Nanobody substitutions against a bacterial four-helix bundle protein

The target is a bacterial four-helix bundle protein, or possibly one domain of it. Its site is mostly helical, with acidic side chains lying beside a hydrophobic patch.

Target sequence: MAETIEQLRIYKTARGLEDEVYELVKTFPVDQFYGLGNDLRRSSAAVSHHIMETHRLYSYRLKLDALADARREAEQAQKQLDGAKSLGATDKLIEAYTGVIKQSWGLTKWLRTKLAEKQEQTIIEAKEMAAAQ

Starting nanobody: QVQLQESGGGLVQAGGSLRLSCAASGTTFIFAAMGWYRQAPGKEREFVATILLYGVTFYADSVKGRFTISRDNAKNTVYLQMNSLKPEDTAVYYCAVSDTVGLRSVSDADYWGQGTQVTVSS

The two are predicted to dock like this:
Amino acid sequence: MAETIEQLRIYKTARGLEDEVYELVKTFPVDQFYGLGNDLRRSSAAVSHHIMETHRLYSYRLKLDALADARREAEQAQKQLDGAKSLGATDKLIEAYTGVIKQSWGLTKWLRTKLAEKQEQTIIEAKEMAAAQ
Amino acid sequence: QVQLQESGGGLVQAGGSLRLSCAASGTTFIFAAMGWYRQAPGKEREFVATILLYGVTFYADSVKGRFTISRDNAKNTVYLQMNSLKPEDTAVYYCAVSDTVGLRSVSDADYWGQGTQVTVSS
Repeated sequence: MAETIEQLRIYKTARGLEDEVYELVKTFPVDQFYGLGNDLRRSSAAVSHHIMETHRLYSYRLKLDALADARREAEQAQKQLDGAKSLGATDKLIEAYTGVIKQSWGLTKWLRTKLAEKQEQTIIEAKEMAAAQ
Repeated sequence: QVQLQESGGGLVQAGGSLRLSCAASGTTFIFAAMGWYRQAPGKEREFVATILLYGVTFYADSVKGRFTISRDNAKNTVYLQMNSLKPEDTAVYYCAVSDTVGLRSVSDADYWGQGTQVTVSS
């Protein structure tokens, strides 16, 4: 329950950033539209995708991998936005991706707790099955 | 109930400046787009400027370089700094907001303000 709410908050932020990046990229000169613009659209979309993957994947370990991928793509988007400041990219766009990175670390901490709880439950169940034999 | 309240309009001589403000009340929601439109007597309402949540801006060609849009998300308020005003800028200026990043045509707006008169004398 808490995981889903936090995933939704992070996802909504990532989607809003992705949409605003697309509006910005539409204004790039043609050669930069197909170069830096395409890279930026790909990176910003990848952040949203990897955040959504934390919801869809069954495994806590795979969810943690998806969050690490989302952070890597967010850092790439920040680098690309820094290179696009002369094209209308803003410090607020870059700072917003810092916010996504920070929120993803909060969710990562929570998921690590859940992974540890599941590993402990698996040990308990294995002991119970062995005892029943 | 979302309400938009414009302020800062008035009479100004050509070459002068005005700063419009528009505060959104009745919600804690932060809109994806906030913007300004204007309507001169006998003309259709036209786009002036839009600012997105993270500061990307768009301007009508007729106002580029003279008008600056900004927003304060903590106050849920959008501003329009109008410099080098011309008689053809005379119009009722409307604040508008949208939940989406598309706020450039009249049909894109989700909510409208009541309008504030700007009159530029020659």

All structures and outcomes here come from prediction, and none has been measured. Residues are numbered sequentially along each chain, not by an antibody scheme.

At the start, the binder's CDR2 loop supplies most of the interface. The backbones of its Leu53, Tyr54, Gly55 and Val56 hydrogen-bond to target Glu20, while Leu52, Tyr54, Val56 and Phe58 rest against the target. From CDR3, Val101 adds packing and Arg104 forms a salt bridge with target Glu23. Each trial alters the working design, meaning the best so far, and is judged against it.

Trial 1. Problem: What does Tyr54→Lys, in the binder's CDR2, do to the complex? Solution: It is predicted to destabilize the complex severely. Tyr54 lies against target Leu17, Glu20, Lys92, Leu93 and Ala96, with backbone hydrogen bonds to Glu20 and Thr90. With lysine, the binder cannot be placed reliably. A flexible, charged chain is probably a poor replacement for a ring on this largely hydrophobic patch.

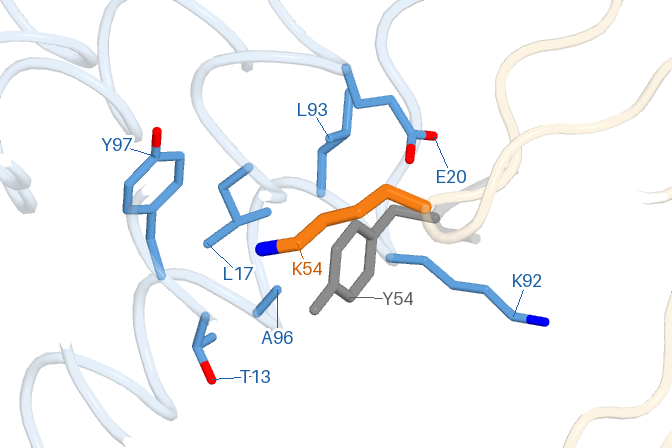
Tyr54→Lys laid onto the earlier pose, with the old side chain gray, the new one orange and target residues, including Leu17, Glu20 and Leu93, blue. Throughout, dashed lines are the polar contacts of just the one model drawn; some don't hold up in repeat predictions, and the text doesn't count them.

Trial 2. Problem: How does the binder fare with Leu52→His, also in CDR2? Solution: It comes out far behind in the prediction. Leucine fits against target Glu20 and Glu23, whereas the histidine variant has no dependable binding arrangement. Glutamates have nonpolar stems beneath their charged tips, and leucine's shape may suit these better than a polar ring does.

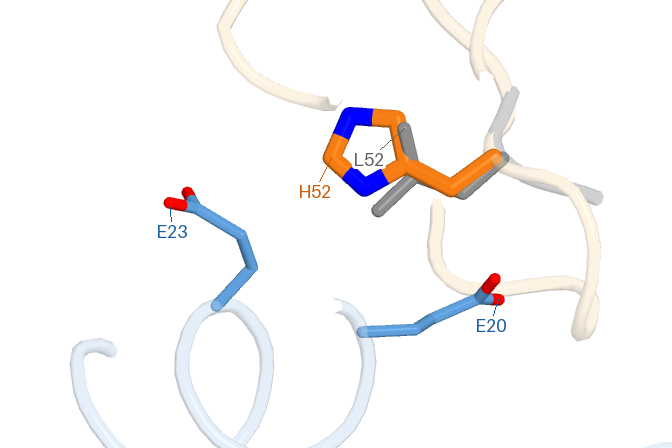
Leu52→His overlaid on the earlier pose, beside target Glu20 and Glu23.

Trial 3. Problem: Phe58→Ile exchanges an aromatic CDR2 side chain for a smaller, branched one. What follows? Solution: The substitution is predicted to boost binding and enters the working design. Phenylalanine leans on target Glu23 and Thr27, while isoleucine only grazes Thr27. Since contact decreases, the contacts do not explain the gain.

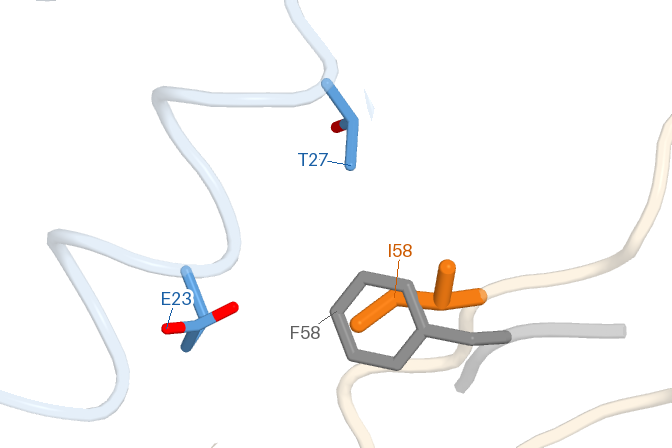
Phe58→Ile with target Glu23 and Thr27.

Trial 4. Problem: What is the effect of Leu53→Asn, which makes a CDR2 side chain polar? Solution: It is predicted to be very harmful. The backbone of Leu53 hydrogen-bonds to target Glu20, but asparagine loses that bond and hardly reaches the glutamate. The side chain may therefore matter indirectly, by influencing how the loop presents its backbone.

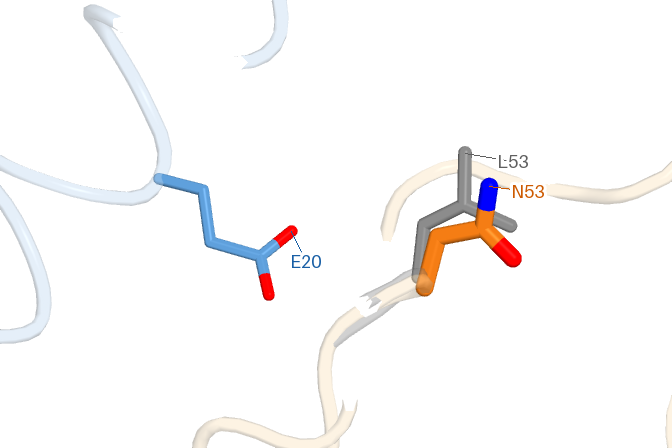
Leu53→Asn with target Glu20.

Trial 5. Problem: How does an acidic residue in CDR2, through Tyr54→Asp, affect binding? Solution: It is predicted to diminish binding greatly. The tyrosine's packing around target Leu17, Leu93 and Ala96 gives way to an uncertain placement of the whole binder. Aspartate is probably too short and polar to cover that surface, and target Glu20 may also repel it.

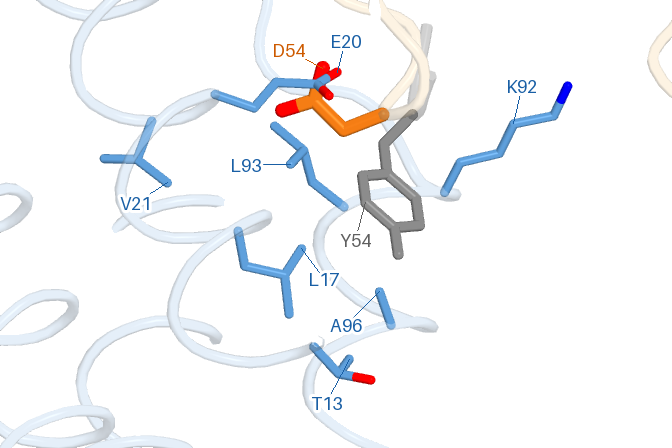
Tyr54→Asp superimposed on the earlier pose, near target Leu17, Glu20, Lys92 and Leu93.

Trial 6. Problem: Tyr54→Arg puts a long side chain with a flat, positive tip at the same position. What results? Solution: The change is predicted to be highly damaging. No trustworthy pose emerges to replace the tyrosine's contacts. Arginine could in principle pair with target Glu20, but that possibility apparently does not make up for the ring's fit against Leu17 and Leu93.

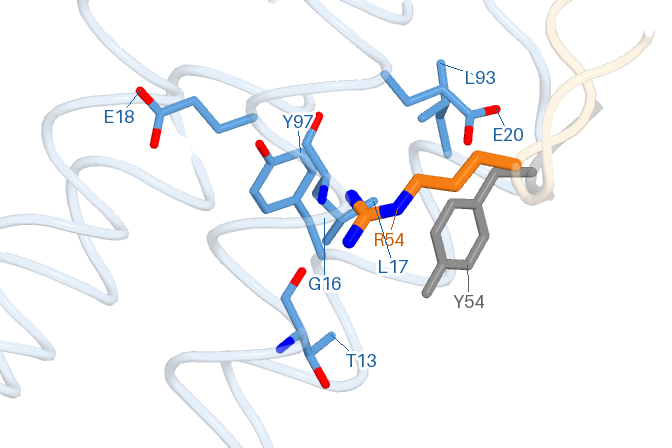
Tyr54→Arg laid onto the earlier pose, near target Leu17, Glu18, Glu20 and Leu93.

Trial 7. Problem: What happens with Tyr54→Trp, which keeps this CDR2 position aromatic? Solution: The variant falls far behind in the prediction. Tyrosine reaches both target Leu17 and the stretch from Lys92 to Ala96, yet tryptophan yields no convincing complex. Aromatic character alone seems insufficient, so tyrosine's size, its hydroxyl or both may matter.

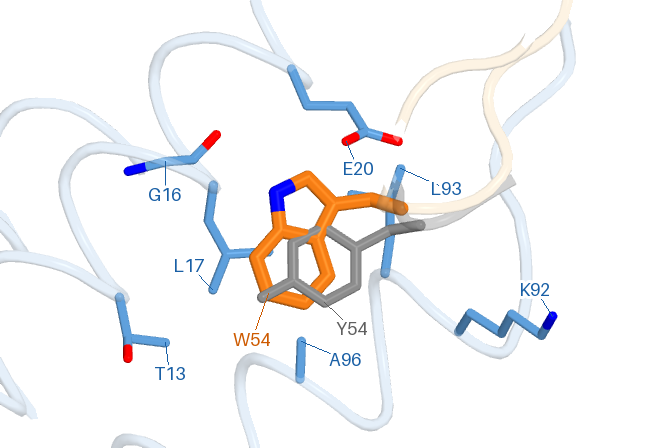
Tyr54→Trp overlaid on the earlier pose, among target Leu17, Glu20, Leu93 and Ala96.

Trial 8. Problem: Leu52→Ile replaces a CDR2 residue with its isomer. How does the complex respond? Solution: It is predicted to be strongly destabilized. Where leucine nestles against target Glu20 and Glu23, isoleucine leaves the binder's position unresolved. The two are similar in size and hydrophobicity, which points to shape: branching next to the backbone may disturb the packing or the loop.

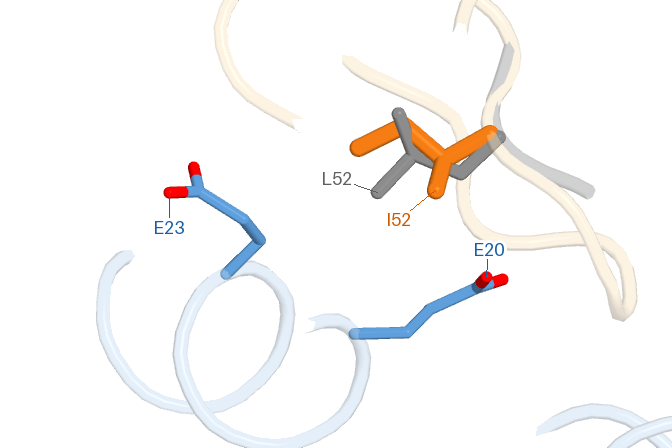
Leu52→Ile superimposed on the earlier pose, beside target Glu20 and Glu23.

Trial 9. Problem: What does a positive charge in CDR2, from Leu52→Arg, do? Solution: It is predicted to diminish binding. Arginine keeps leucine's packing against target Glu20 and Glu23 and adds a salt bridge to Glu20, while binder Ile58 settles onto target Thr27. However, binder Leu53, Tyr54 and Val56 lose their backbone hydrogen bonds to Glu20. The salt bridge seems to come at the expense of a more valuable backbone grip.

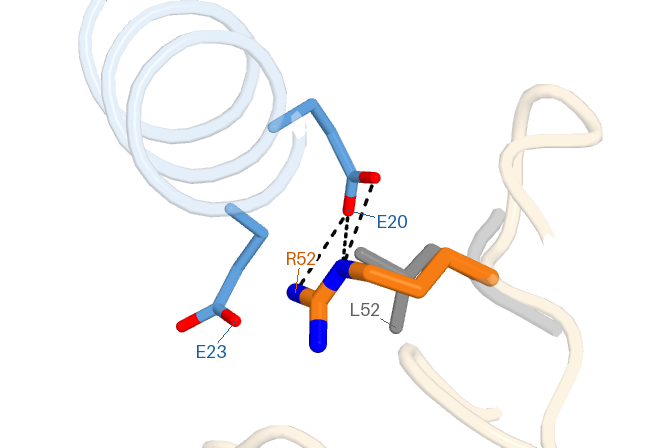
Leu52→Arg with target Glu20 and Glu23.

Trial 10. Problem: How does Leu53→Ile, in CDR2, compare with the working design? Solution: It comes out behind in the prediction, so leucine stays. The backbone hydrogen bond to target Glu20 dwindles to a glancing contact. Polar asparagine and nonpolar isoleucine both lose this bond, suggesting that leucine's particular shape helps hold the backbone in place.

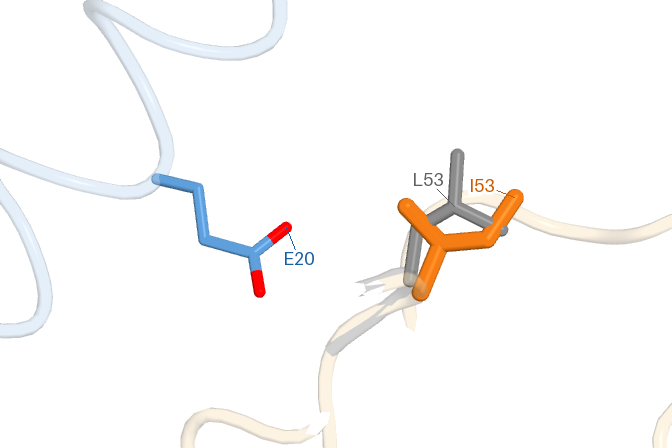
Leu53→Ile with target Glu20.

Trial 11. Problem: Val101→Pro restricts the backbone of CDR3. What is the outcome? Solution: It is predicted to stabilize the complex and is carried forward. Valine contacts target Asp19 and Glu23, whereas proline sits against Asp19 and Glu20, the glutamate that CDR2 holds. The benefit could come from this shifted packing, from a stiffer loop or from both.

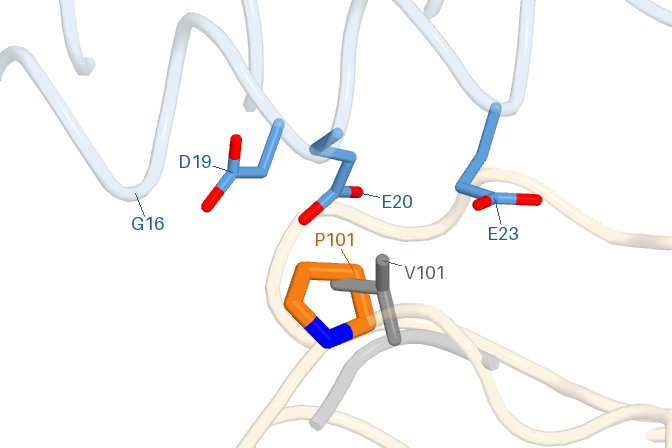
Val101→Pro with target Gly16, Asp19, Glu20 and Glu23.

Trial 12. Problem: What comes of Leu52→Lys, which places a flexible amine in CDR2? Solution: It is predicted to be severely harmful. Leucine's seat against target Glu20 and Glu23 is exchanged for a complex that cannot be modelled with confidence. As with arginine, opposite charge appears to be no substitute for leucine's fit, despite the acidic neighbours.

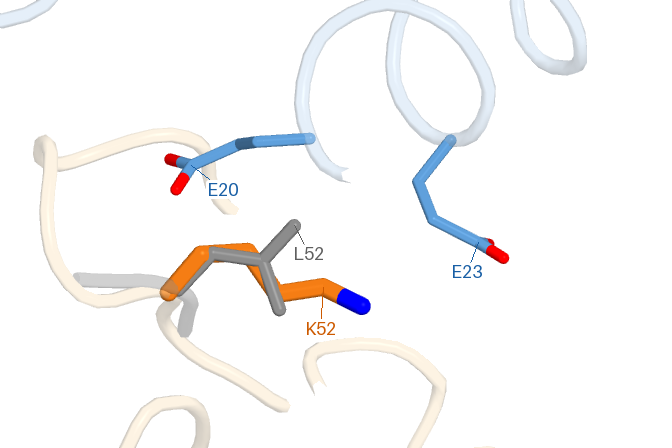
Leu52→Lys laid onto the earlier pose, beside target Glu20 and Glu23.

Trial 13. Problem: Asp99→Asn removes a negative charge from CDR3. How does the design fare? Solution: The substitution is predicted to be advantageous and joins the working design. Neither residue makes a consistent contact with the target, so contacts offer no explanation. Weaker long-range repulsion from the acidic site is one possibility, and altered loop behaviour is another.

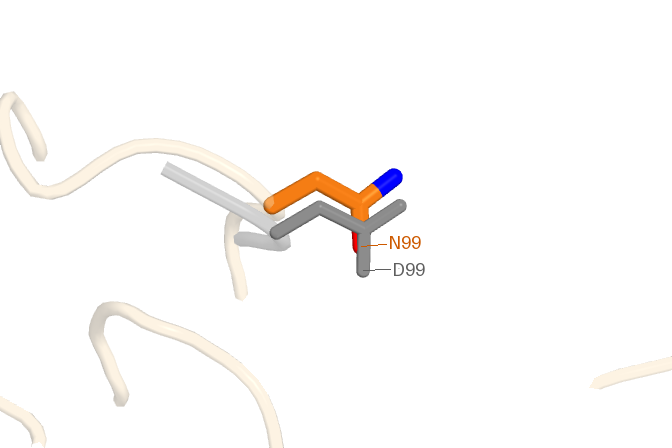
Asp99→Asn, with no target residue near enough to be drawn.

Trial 14. Problem: What is the effect of adding a polar side chain to CDR3 through Gly102→Gln? Solution: It is predicted to be tolerated, finishing about level, and the working design keeps glycine. Glycine only brushes target Glu23, while glutamine lies against it and forms a hydrogen bond. Meanwhile, binder Arg104 loses its salt bridge to that same glutamate, so the gain and loss plausibly cancel.

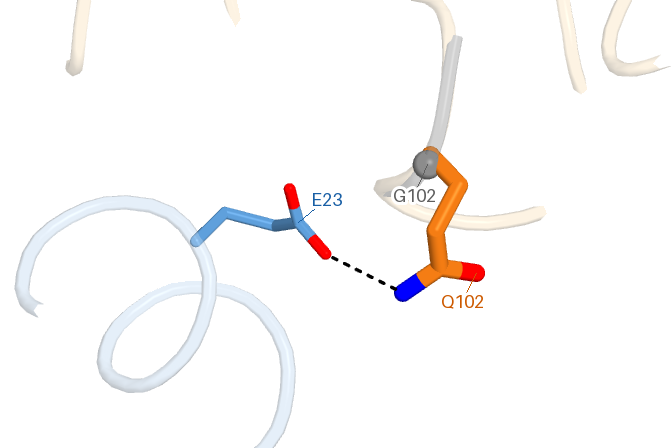
Gly102→Gln with target Glu23.

Trial 15. Problem: How does a small hydrophobic residue serve in CDR2, as in Tyr54→Val? Solution: It is predicted to diminish binding sharply and is not kept. Tyrosine spans target Leu17, Leu93 and Ala96, but with valine the binder finds no reliable position. Valine is probably too short to cover the patch, again suggesting a need for tyrosine's specific shape.

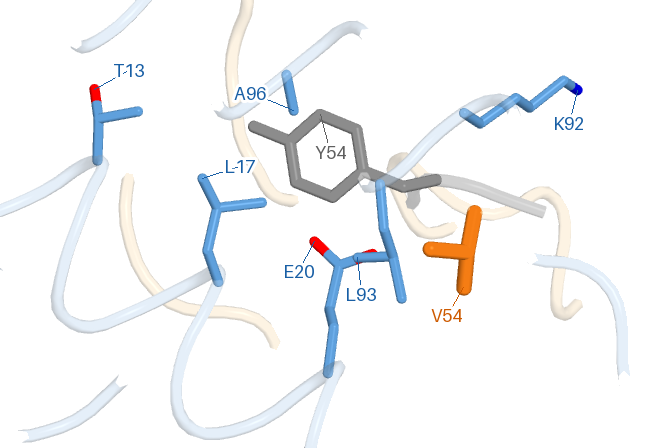
Tyr54→Val overlaid on the earlier pose, near target Leu17, Glu20, Leu93 and Ala96.

The best design overall is Phe58→Ile + Val101→Pro + Asp99→Asn. It comes out far ahead of the starting nanobody in the prediction, with a confidently modelled interface.

Final sequence: QVQLQESGGGLVQAGGSLRLSCAASGTTFIFAAMGWYRQAPGKEREFVATILLYGVTIYADSVKGRFTISRDNAKNTVYLQMNSLKPEDTAVYYCAVSNTPGLRSVSDADYWGQGTQVTVSS

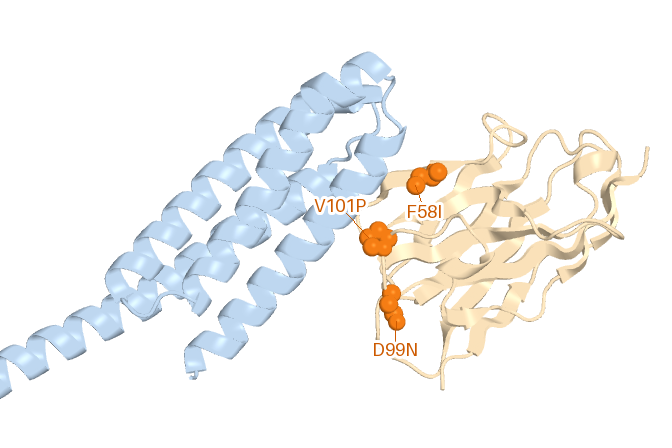
The whole final complex, with the target pale blue, the binder pale orange and the side chains that differ from the start shown as orange spheres.

Against this target, the predictions favor a CDR2 that holds target Glu20 through backbone hydrogen bonds and covers the patch around Leu17, Leu93 and Ala96. That means tyrosine at binder position 54, leucines at 52 and 53, and support from Val56, which in the final model touches target Glu20, Leu24 and Leu93.

Around this core, they favor isoleucine over phenylalanine at binder position 58, where it ultimately rests on target Thr27. They also favor proline at 101, against target Asp19 and Glu20, and neutral asparagine at 99. Binder Arg104 keeps its salt bridge with target Glu23, although it lies near the like charge of target Lys26 and is never itself varied.

The predictions argue against replacing binder residues 52 to 54, even with close chemical relatives, and against putting positive charge at 52 or 54 simply because the site is acidic. They also give no reward here to a new polar contact that displaces existing ones.